Target, an N-acetyltransferase from Naasia: MTDTTAHDTTAHDSTSNAAAGVPADSTVRFDADTNRYIIELGGAYAGFSQVVLRNDQVVFIHTVIDEKFEGHGLGSRLIKAALEDVRDKGKRIVAVCPFVTAYLTKHPEWASLRDRPTSELLSSLVG

Starting minibinder: QSKEELKEELEYIKEFFKNAKKISKKYAKQGLDSEEAKAYAKQYKKQDKKYDKEFKKEMKELKEELKKQ

Predicted complex (target, then binder):
Amino acid sequence: MTDTTAHDTTAHDSTSNAAAGVPADSTVRFDADTNRYIIELGGAYAGFSQVVLRNDQVVFIHTVIDEKFEGHGLGSRLIKAALEDVRDKGKRIVAVCPFVTAYLTKHPEWASLRDRPTSELLSSLVG
Amino acid sequence: QSKEELKEELEYIKEFFKNAKKISKKYAKQGLDSEEAKAYAKQYKKQDKKYDKEFKKEMKELKEELKKQ
């Protein structure tokens, strides 16, 4: 399989405003017990983006969409909603996981809130 | 651009992917019960494969650029 296929999967979030192009019954919420942004479709758990909270930064470390829910734009909707929450809380964005990294590449409007993962930051999270 | 800058970026990429995988492992099951962790084990392996694929791609591109220098 080609690199284009992996990019196309990540880029499948082609909807301009995820809420407008994604089924109306999808919802995104933050679960503080697990530090995950969770997306559900029709009440069913469809995926998550896991974070680590560090001072003024929200560090995205895992993003998973269940295979059964792929192809519906839910990954993009999840990340868009998560980044909006980060911004609304006055925090900064650090992308470690590949999904969020690809999303930010395609959505440069977030650049002013993005911090590149430094070796110091990564080392501190490893512990 | 310069050969030294490419070598520095190569070392950054090595450290980034090594640490990203350690972070993923450290935090992946945090706050999950054992049933939830089992349900997502396949997806964690998929992310590890994506890191390995991205690492190989970036290393290949940087090594090719170093040969041109």
């Amino acid at each position: 399989m080609t690199d284009t296929t992996a990019h196309d999967t990540t880029a499948h979030d082609s909807t301009s405003n995820a809420a407008a192009g994604v089924p109306a019954d999808s919802t995104v919420r933050f679960d503080a017990d697990t530090n995950r942004y969770i997306i559900e479709l029709g009440g069913a758990y469809a995926g998550f983006s896991q974070v680590v909270l560090r001072n003024d930064q929200v560090v995205f470390i895992h993003t998973v969409i269940d295979e059964k829910f792929e192809g519906h734009g839910l990954g993009s909707r999840l990340i868009k909603a998560a980044l909006e929450d980060v911004r609304d809380k006055g925090k900064r964005i650090v992308a470690v996981c590949p999904f969020v990294t690809a999303y930010l590449t395609k959505h440069p409007e977030w650049a002013s809130l993005r911090d590149r993962p430094t070796s110091e930051l990564l080392s501190s999270l490893v512990g | 651009q310069s050969k030294e800058e490419l070598k520095e970026e190569l070392e950054y990429i090595k450290e980034f992917f090594k640490n990203a995988k350690k972070i993923s492992k450290k935090y992946a099951k945090q706050g999950l019960d054992s049933e939830e962790a089992k349900a997502y084990a396949k997806q964690y392996k998929k992310q590890d494969k994506k890191y390995d694929k991205e690492f190989k791609k970036e290393m290949k591109e940087l090594k090719e650029e170093l040969k041109k220098q």

All structures and effects described here come from computational prediction, and real binding may differ.

## Candidate 1: L32A

Benchmarked against the template (the best design so far, here the starting sequence), L32A ranks about equally for predicted binding. Leu32, in the loop between the binder's two helices, rests against target Arg36. Alanine keeps no lasting contact, so this one appears dispensable. The template is unchanged.

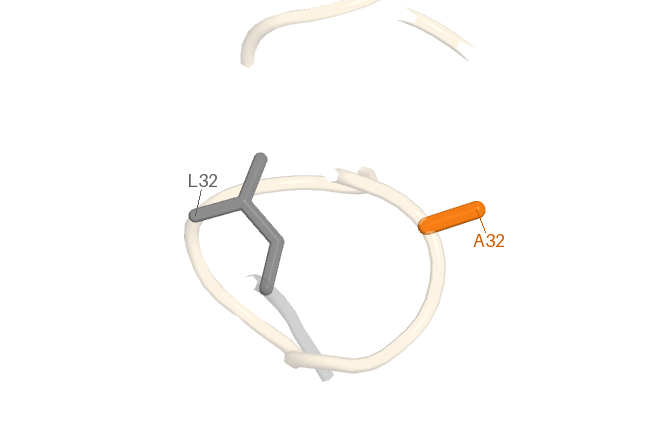
L32A with the old binder overlaid on the new pose, old side chain gray and new orange; target residues, blue in these close-ups, are too distant to appear. The close-ups each come from a single predicted structure, whose polar contacts are dashed; only those that persist from model to model count as bonds in the text.

## Candidate 2: Y27L/A28R/K42R/K57Q

The Y27L/A28R/K42R/K57Q variant is predicted to bind worse. In the template, Tyr27 on helix 1 lies against target Val52 and Ile61, and its backbone hydrogen-bonds to target Gln50. Ala28 grazes target Arg36 and His62, Lys42 pairs with target Glu67, and Lys57 has no regular partner. The variant cannot be placed reliably. Losing the ring or bringing two arginines together could each contribute.

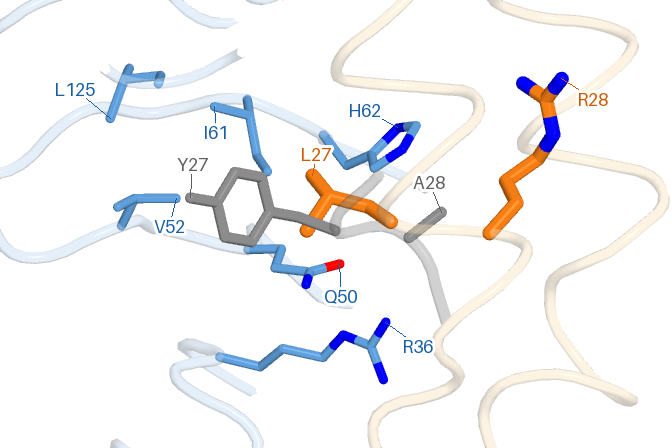
Y27L/A28R overlaid on the earlier pose, with target Arg36, Gln50, Val52, Ile61 and His62.

## Candidate 3: E9F/F16Y

In the E9F/F16Y variant, modelled recognition of the target is far poorer, and the pose is uncertain. On helix 1, Glu9 normally forms a salt bridge with target Arg116, while Phe16 sits against target Val96, Pro117 and Leu122. The mutations remove the charge and bring a hydroxyl to a nonpolar patch, where it may lack a partner.

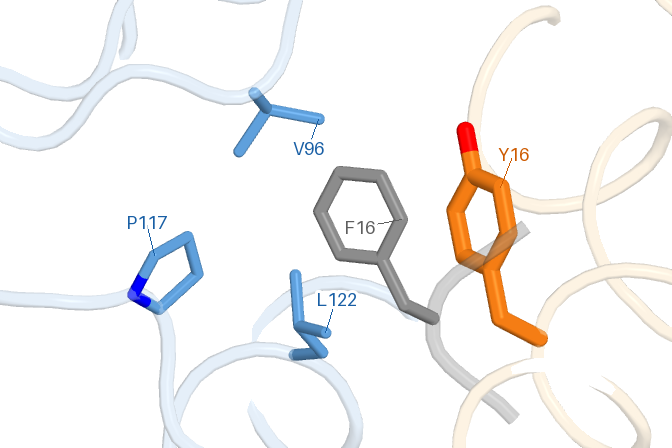
F16Y overlaid on the earlier pose, with target Val96, Pro117 and Leu122.

## Candidate 4: E9Q/F16M/N19S/K50R

What E9Q/F16M/N19S/K50R does to predicted binding is reduce it sharply. Glutamine cannot keep the Glu9 salt bridge, methionine lacks the flat face of Phe16, and serine is shorter than Asn19, which meets target Leu122 and Val126. Lys50 only brushes target Pro98. No dependable pose emerges, plausibly because several helix 1 contacts weaken together.

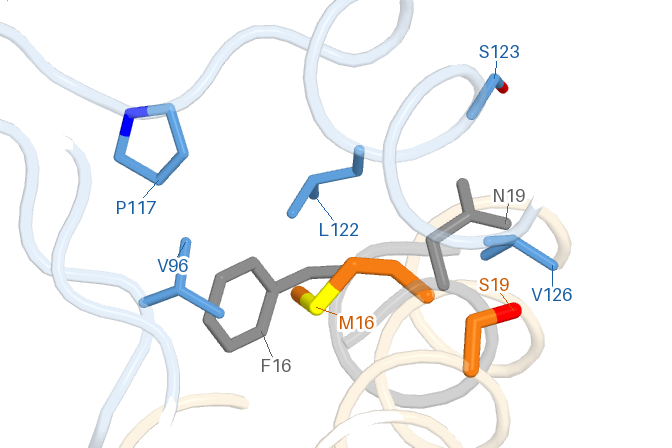
F16M/N19S with target Val96, Pro117, Leu122 and Val126.

## Candidate 5: A20V/Q43I

The A20V/Q43I variant shows poorer computed binding, with no settled placement. Ala20 on helix 1 just reaches target Val96, and Gln43 on helix 2 leans on target Val64. Both replacements are β-branched, which might crowd the interface or strain the helices.

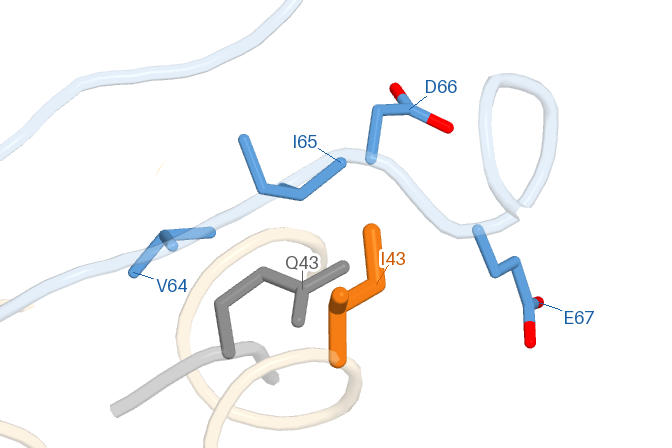
Q43I with target Val64, Ile65, Asp66 and Glu67.

## Candidate 6: E9I/Y12L

Honestly, the E9I/Y12L mutant looks like a big step backward in the prediction. The template holds target Arg116 through both the Glu9 salt bridge and the Tyr12 ring, and Tyr12 also hydrogen-bonds to the backbone of target Pro117. Aliphatic side chains offer neither polar interaction, which may be why the pose becomes unreliable.

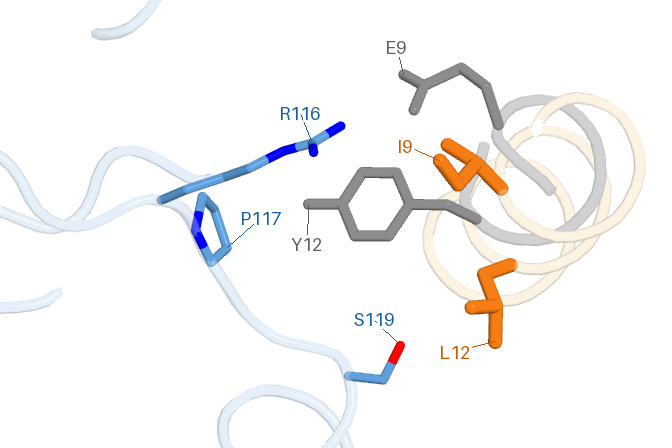
E9I/Y12L overlaid on the earlier pose, with target Arg116, Pro117 and Ser119.

## Candidate 7: S24N

Compared with the template, S24N ranks higher for predicted binding. Serine and asparagine at this helix 1 position both only skim target His62, so the contacts do not explain the gain. S24N enters the template.

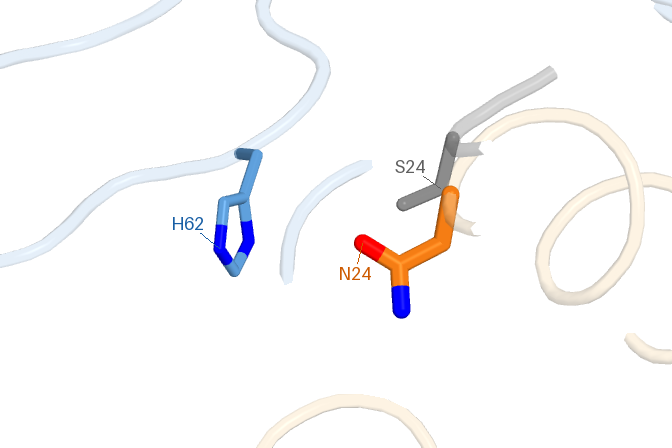
S24N beside target His62.

## Candidate 8: E9Q/F16I/E36R/Q43R

The E9Q/F16I/E36R/Q43R variant is expected to bind much worse. Besides removing the Glu9 charge and the Phe16 ring, it puts arginines on helix 2, where Glu36 hydrogen-bonds to target Tyr45 and Gln43 meets target Val64. No trustworthy pose results. Every substitution of Phe16 so far accompanies a large loss, though always alongside a Glu9 mutation.

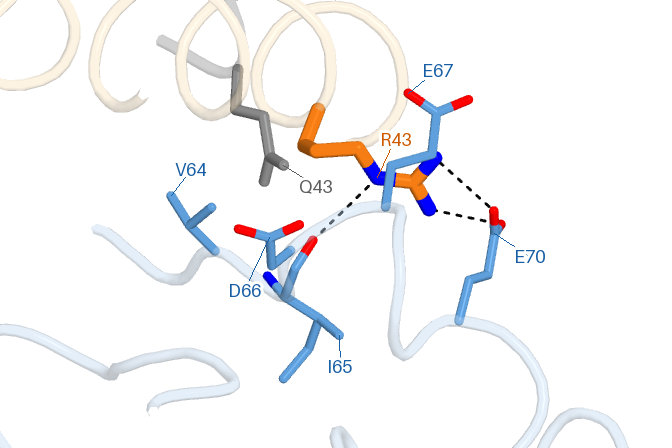
Q43R with target Val64, Asp66, Glu67 and Glu70.

## Candidate 9: N24I/K68A

With N24I/K68A, predicted recognition is poorer than in the template. Ile24 makes more contact than asparagine, reaching target Ile61, His62 and Pro98, while position 68 stays clear of the target. However, the binder's Gln47 loses its hydrogen bond to the target Ile61 backbone and its packing against His62 and Pro98. Isoleucine may be displacing a useful neighbor.

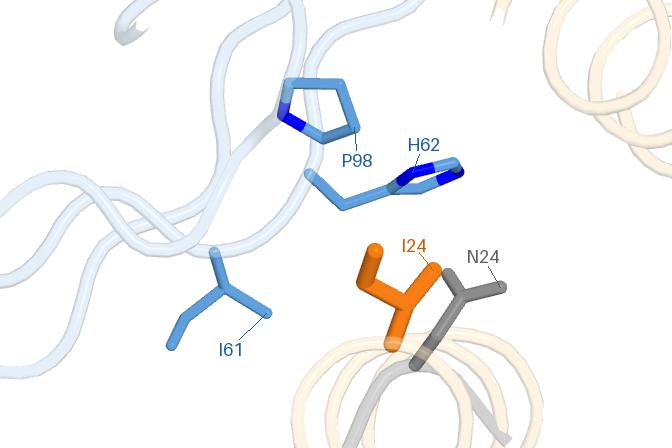
N24I with target Ile61, His62 and Pro98.

## Candidate 10: I23F/N24V/E36D/Y51F

The modelled effect of I23F/N24V/E36D/Y51F is a steep drop in binding, leaving no credible pose. Ile23 normally nestles among target Ile61, Leu122, Leu125 and Val126, where phenylalanine may be too bulky. Y51F removes the hydroxyl available for Tyr51's hydrogen bond to the target Val96 backbone. Asn24 is also lost, and Asp36 has less reach toward target Tyr45. These effects cannot be separated.

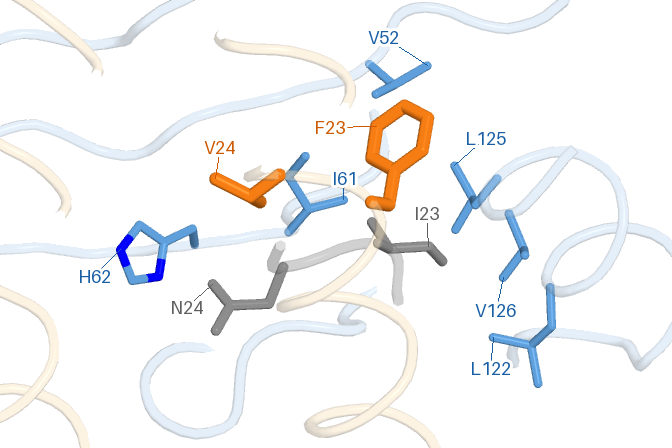
I23F/N24V with target Ile61, His62, Leu122, Leu125 and Val126.

## Candidate 11: E9R/Y40R

The E9R/Y40R variant shows essentially unchanged predicted binding. Arg9 gives up the salt bridge to target Arg116. On helix 2, Tyr40 lay against target Tyr45, Phe48 and Val64; Arg40 keeps the Phe48 contact, hydrogen-bonds to Tyr45 and pairs with target Asp66. One salt bridge may offset the other, or neither matters much. Either way, losing Glu9 seems insufficient to explain the earlier drops. Neither mutation is kept.

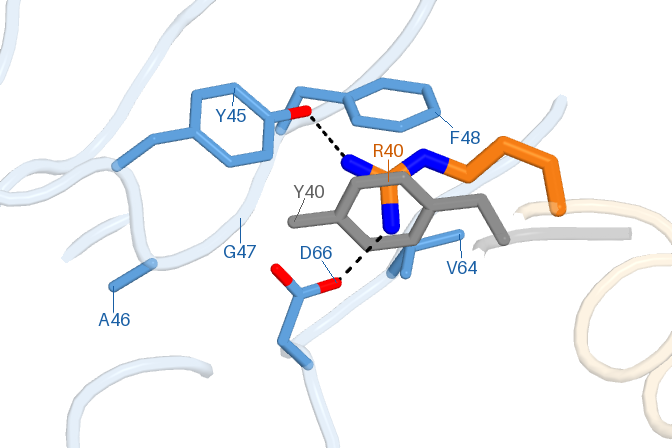
Y40R with target Tyr45, Phe48, Val64 and Asp66.

## Candidate 12: N19V/I23F

As modelled, the N19V/I23F mutant looks like a major setback, and its placement is unresolved. Both positions face target Leu122 and Val126. Phe23 now features in two large losses, consistent with a site that fits isoleucine but not a ring, although Val19 could contribute here.

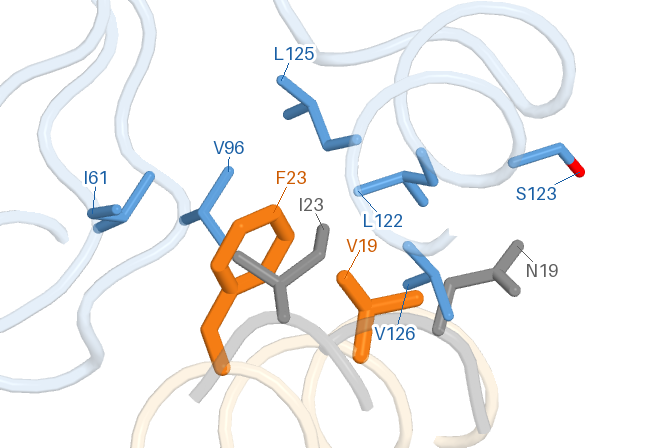
N19V/I23F with target Ile61, Leu122, Leu125 and Val126.

## Candidate 13: F17R

Set against the template, F17R ranks lower for predicted binding. Phe17 on helix 1 has no persistent target contact, and arginine merely grazes target Pro98. Elsewhere, the binder's Ile23 gains target Val96 and its Tyr51 gains target Phe99, but Gln47 loses its hold on target His62 and the Ile61 backbone. Phe17 may support the interface indirectly by bracing the helices.

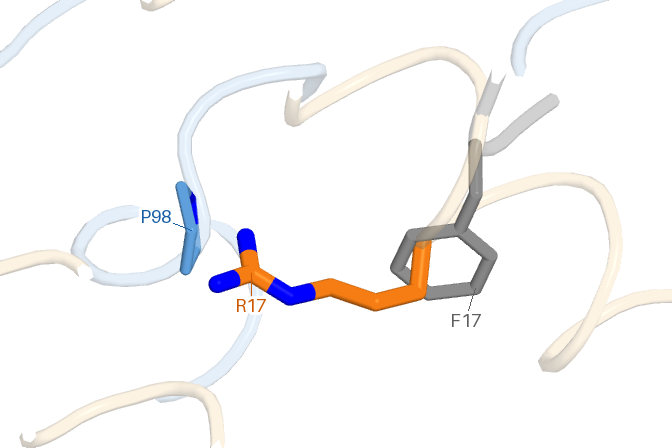
F17R near target Pro98.

## Candidate 14: N19L/Y27F/A39L/E54N

The N19L/Y27F/A39L/E54N variant is predicted to bind better. Leu19 keeps the contacts with target Leu122 and Val126, now with a nonpolar side chain suited to them. Phe27 meets target Gln50, Val52 and Ile61 as tyrosine did. On helix 2, Leu39 reaches target Asp66, which alanine did not, and position 54 still only brushes target Pro98. No single mutation can be credited, and all four join the template.

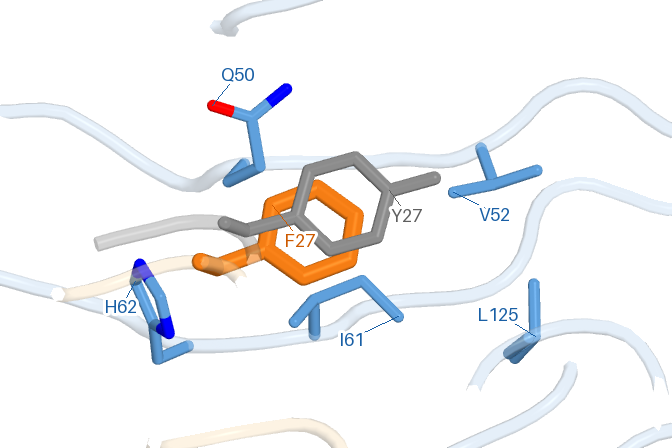
Y27F with target Gln50, Val52 and Ile61.

## Candidate 15: F27M/E36W/Q43L/Y51G

For F27M/E36W/Q43L/Y51G, computed recognition falls far below the template's, with no reliable pose. The Phe27 ring is gone, tryptophan adds bulk near target Tyr45, and leucine replaces the amide beside target Val64. Glycine removes the Tyr51 side chain that engages target Val96 and Pro98, and may also loosen helix 2.

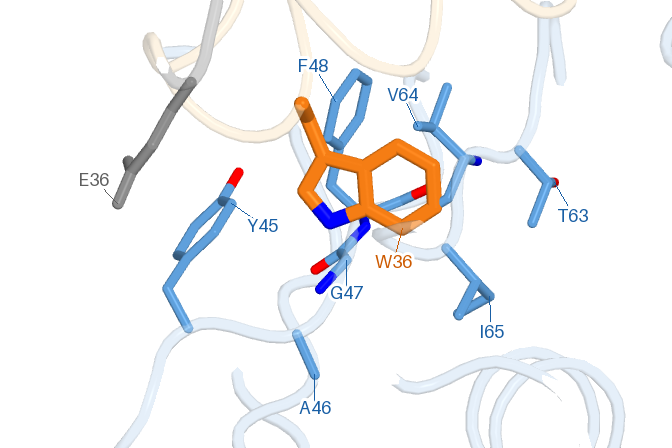
E36W overlaid on the earlier pose, with target Tyr45, Phe48 and Val64.

## Candidate 16: E36L/Y40Q/Y44R/Y51Q

E36L/Y40Q/Y44R/Y51Q greatly reduces predicted binding and leaves the pose in doubt. Helix 2 loses three rings: Tyr40 against target Phe48, Tyr44 near target His62, and Tyr51 against target Pro98. Glu36 had only a glancing contact with target Tyr45. Tyr51 is a recurring suspect, though never changed alone.

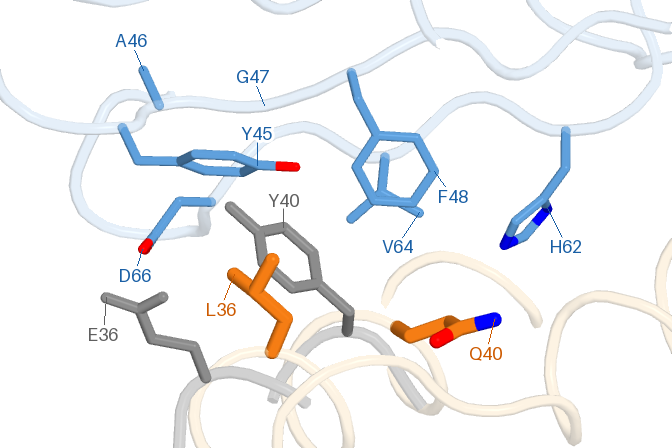
E36L/Y40Q with target Tyr45, Phe48, His62 and Val64.

## Candidate 17: E8Q/Y40N

The E8Q/Y40N variant shows about the same modelled binding. Position 8 makes no lasting target contact either way. Asn40 trades tyrosine's packing against target Phe48 for light touches on Phe48 and Val64. Meanwhile, the binder's Lys42 pairs with target Glu67 and its Gln47 meets target Cys97. A ring at position 40 appears unnecessary, but the template stays as it is.

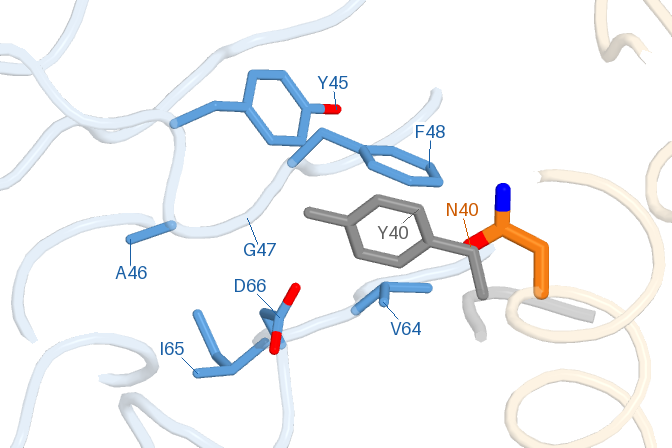
Y40N with target Phe48, Val64 and Asp66.

## Candidate 18: Y40N/Q47D

Going by the prediction, the Y40N/Q47D mutant looks like an improvement. Asp47 keeps glutamine's contact with target Pro98 but gives up target His62 and the Ile61 backbone. Asn40 now hydrogen-bonds to His62, and the binder's Gln43 also settles against it. Binder Leu32 and Lys42 engage target Arg36 and Glu67, respectively, while Phe16 loses target Val96.

Since Y40N was neutral alongside E8Q, the gain probably depends on Q47D, perhaps because the shorter side chain lets other residues take over His62. Both mutations are kept.

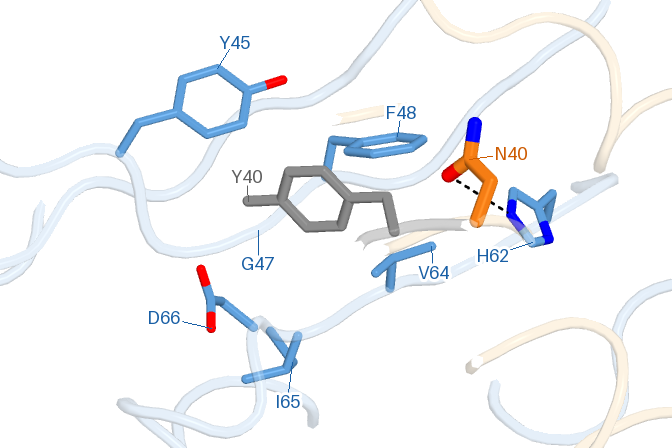
Y40N with target Phe48, His62, Val64 and Asp66.

## What this target wants

Candidate 18 is the best design overall, carrying N19L/S24N/Y27F/A39L/Y40N/Q47D/E54N. It has a confidently modelled interface and far better predicted binding than the starting design.

Final sequence: QSKEELKEELEYIKEFFKLAKKINKKFAKQGLDSEEAKLNAKQYKKDDKKYDKNFKKEMKELKEELKKQ

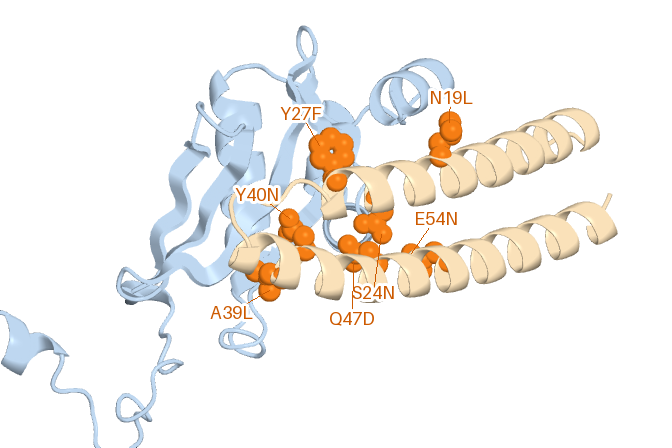
The final complex, with the target pale blue, the binder pale orange and side chains that differ from the start as orange spheres.

The predictions favor a largely nonpolar face on helix 1. Phe16, Leu19 and Ile23 together cover target Pro117, Leu122, Leu125 and Val126, and a ring at position 27 rests on target Gln50 and Ile61. Tyr12 supplies both packing against target Arg116 and a hydrogen bond to the Pro117 backbone. Asparagine is preferred at position 24, and Phe17 is worth keeping despite lacking direct contact.

On helix 2, they favor a more polar surface: Asn40 and Gln43 at target His62, Asp47 beside target Pro98, and Tyr51 bridging Pro98 and the Val96 backbone. Leu39 adds packing against target Asp66. Binder Glu9, Glu36, Lys42 and Lys46 form salt bridges with target Arg116, Arg36, Glu67 and Glu70, respectively, although Glu9 appears negotiable, as does Leu32 in the loop.

The predictions disfavor arginine at position 17, a ring at 23, β-branched residues at 24, and replacing Tyr12, Phe16 or Tyr51. Only the first of these is tested alone, so the rest remain inferences from combined mutations.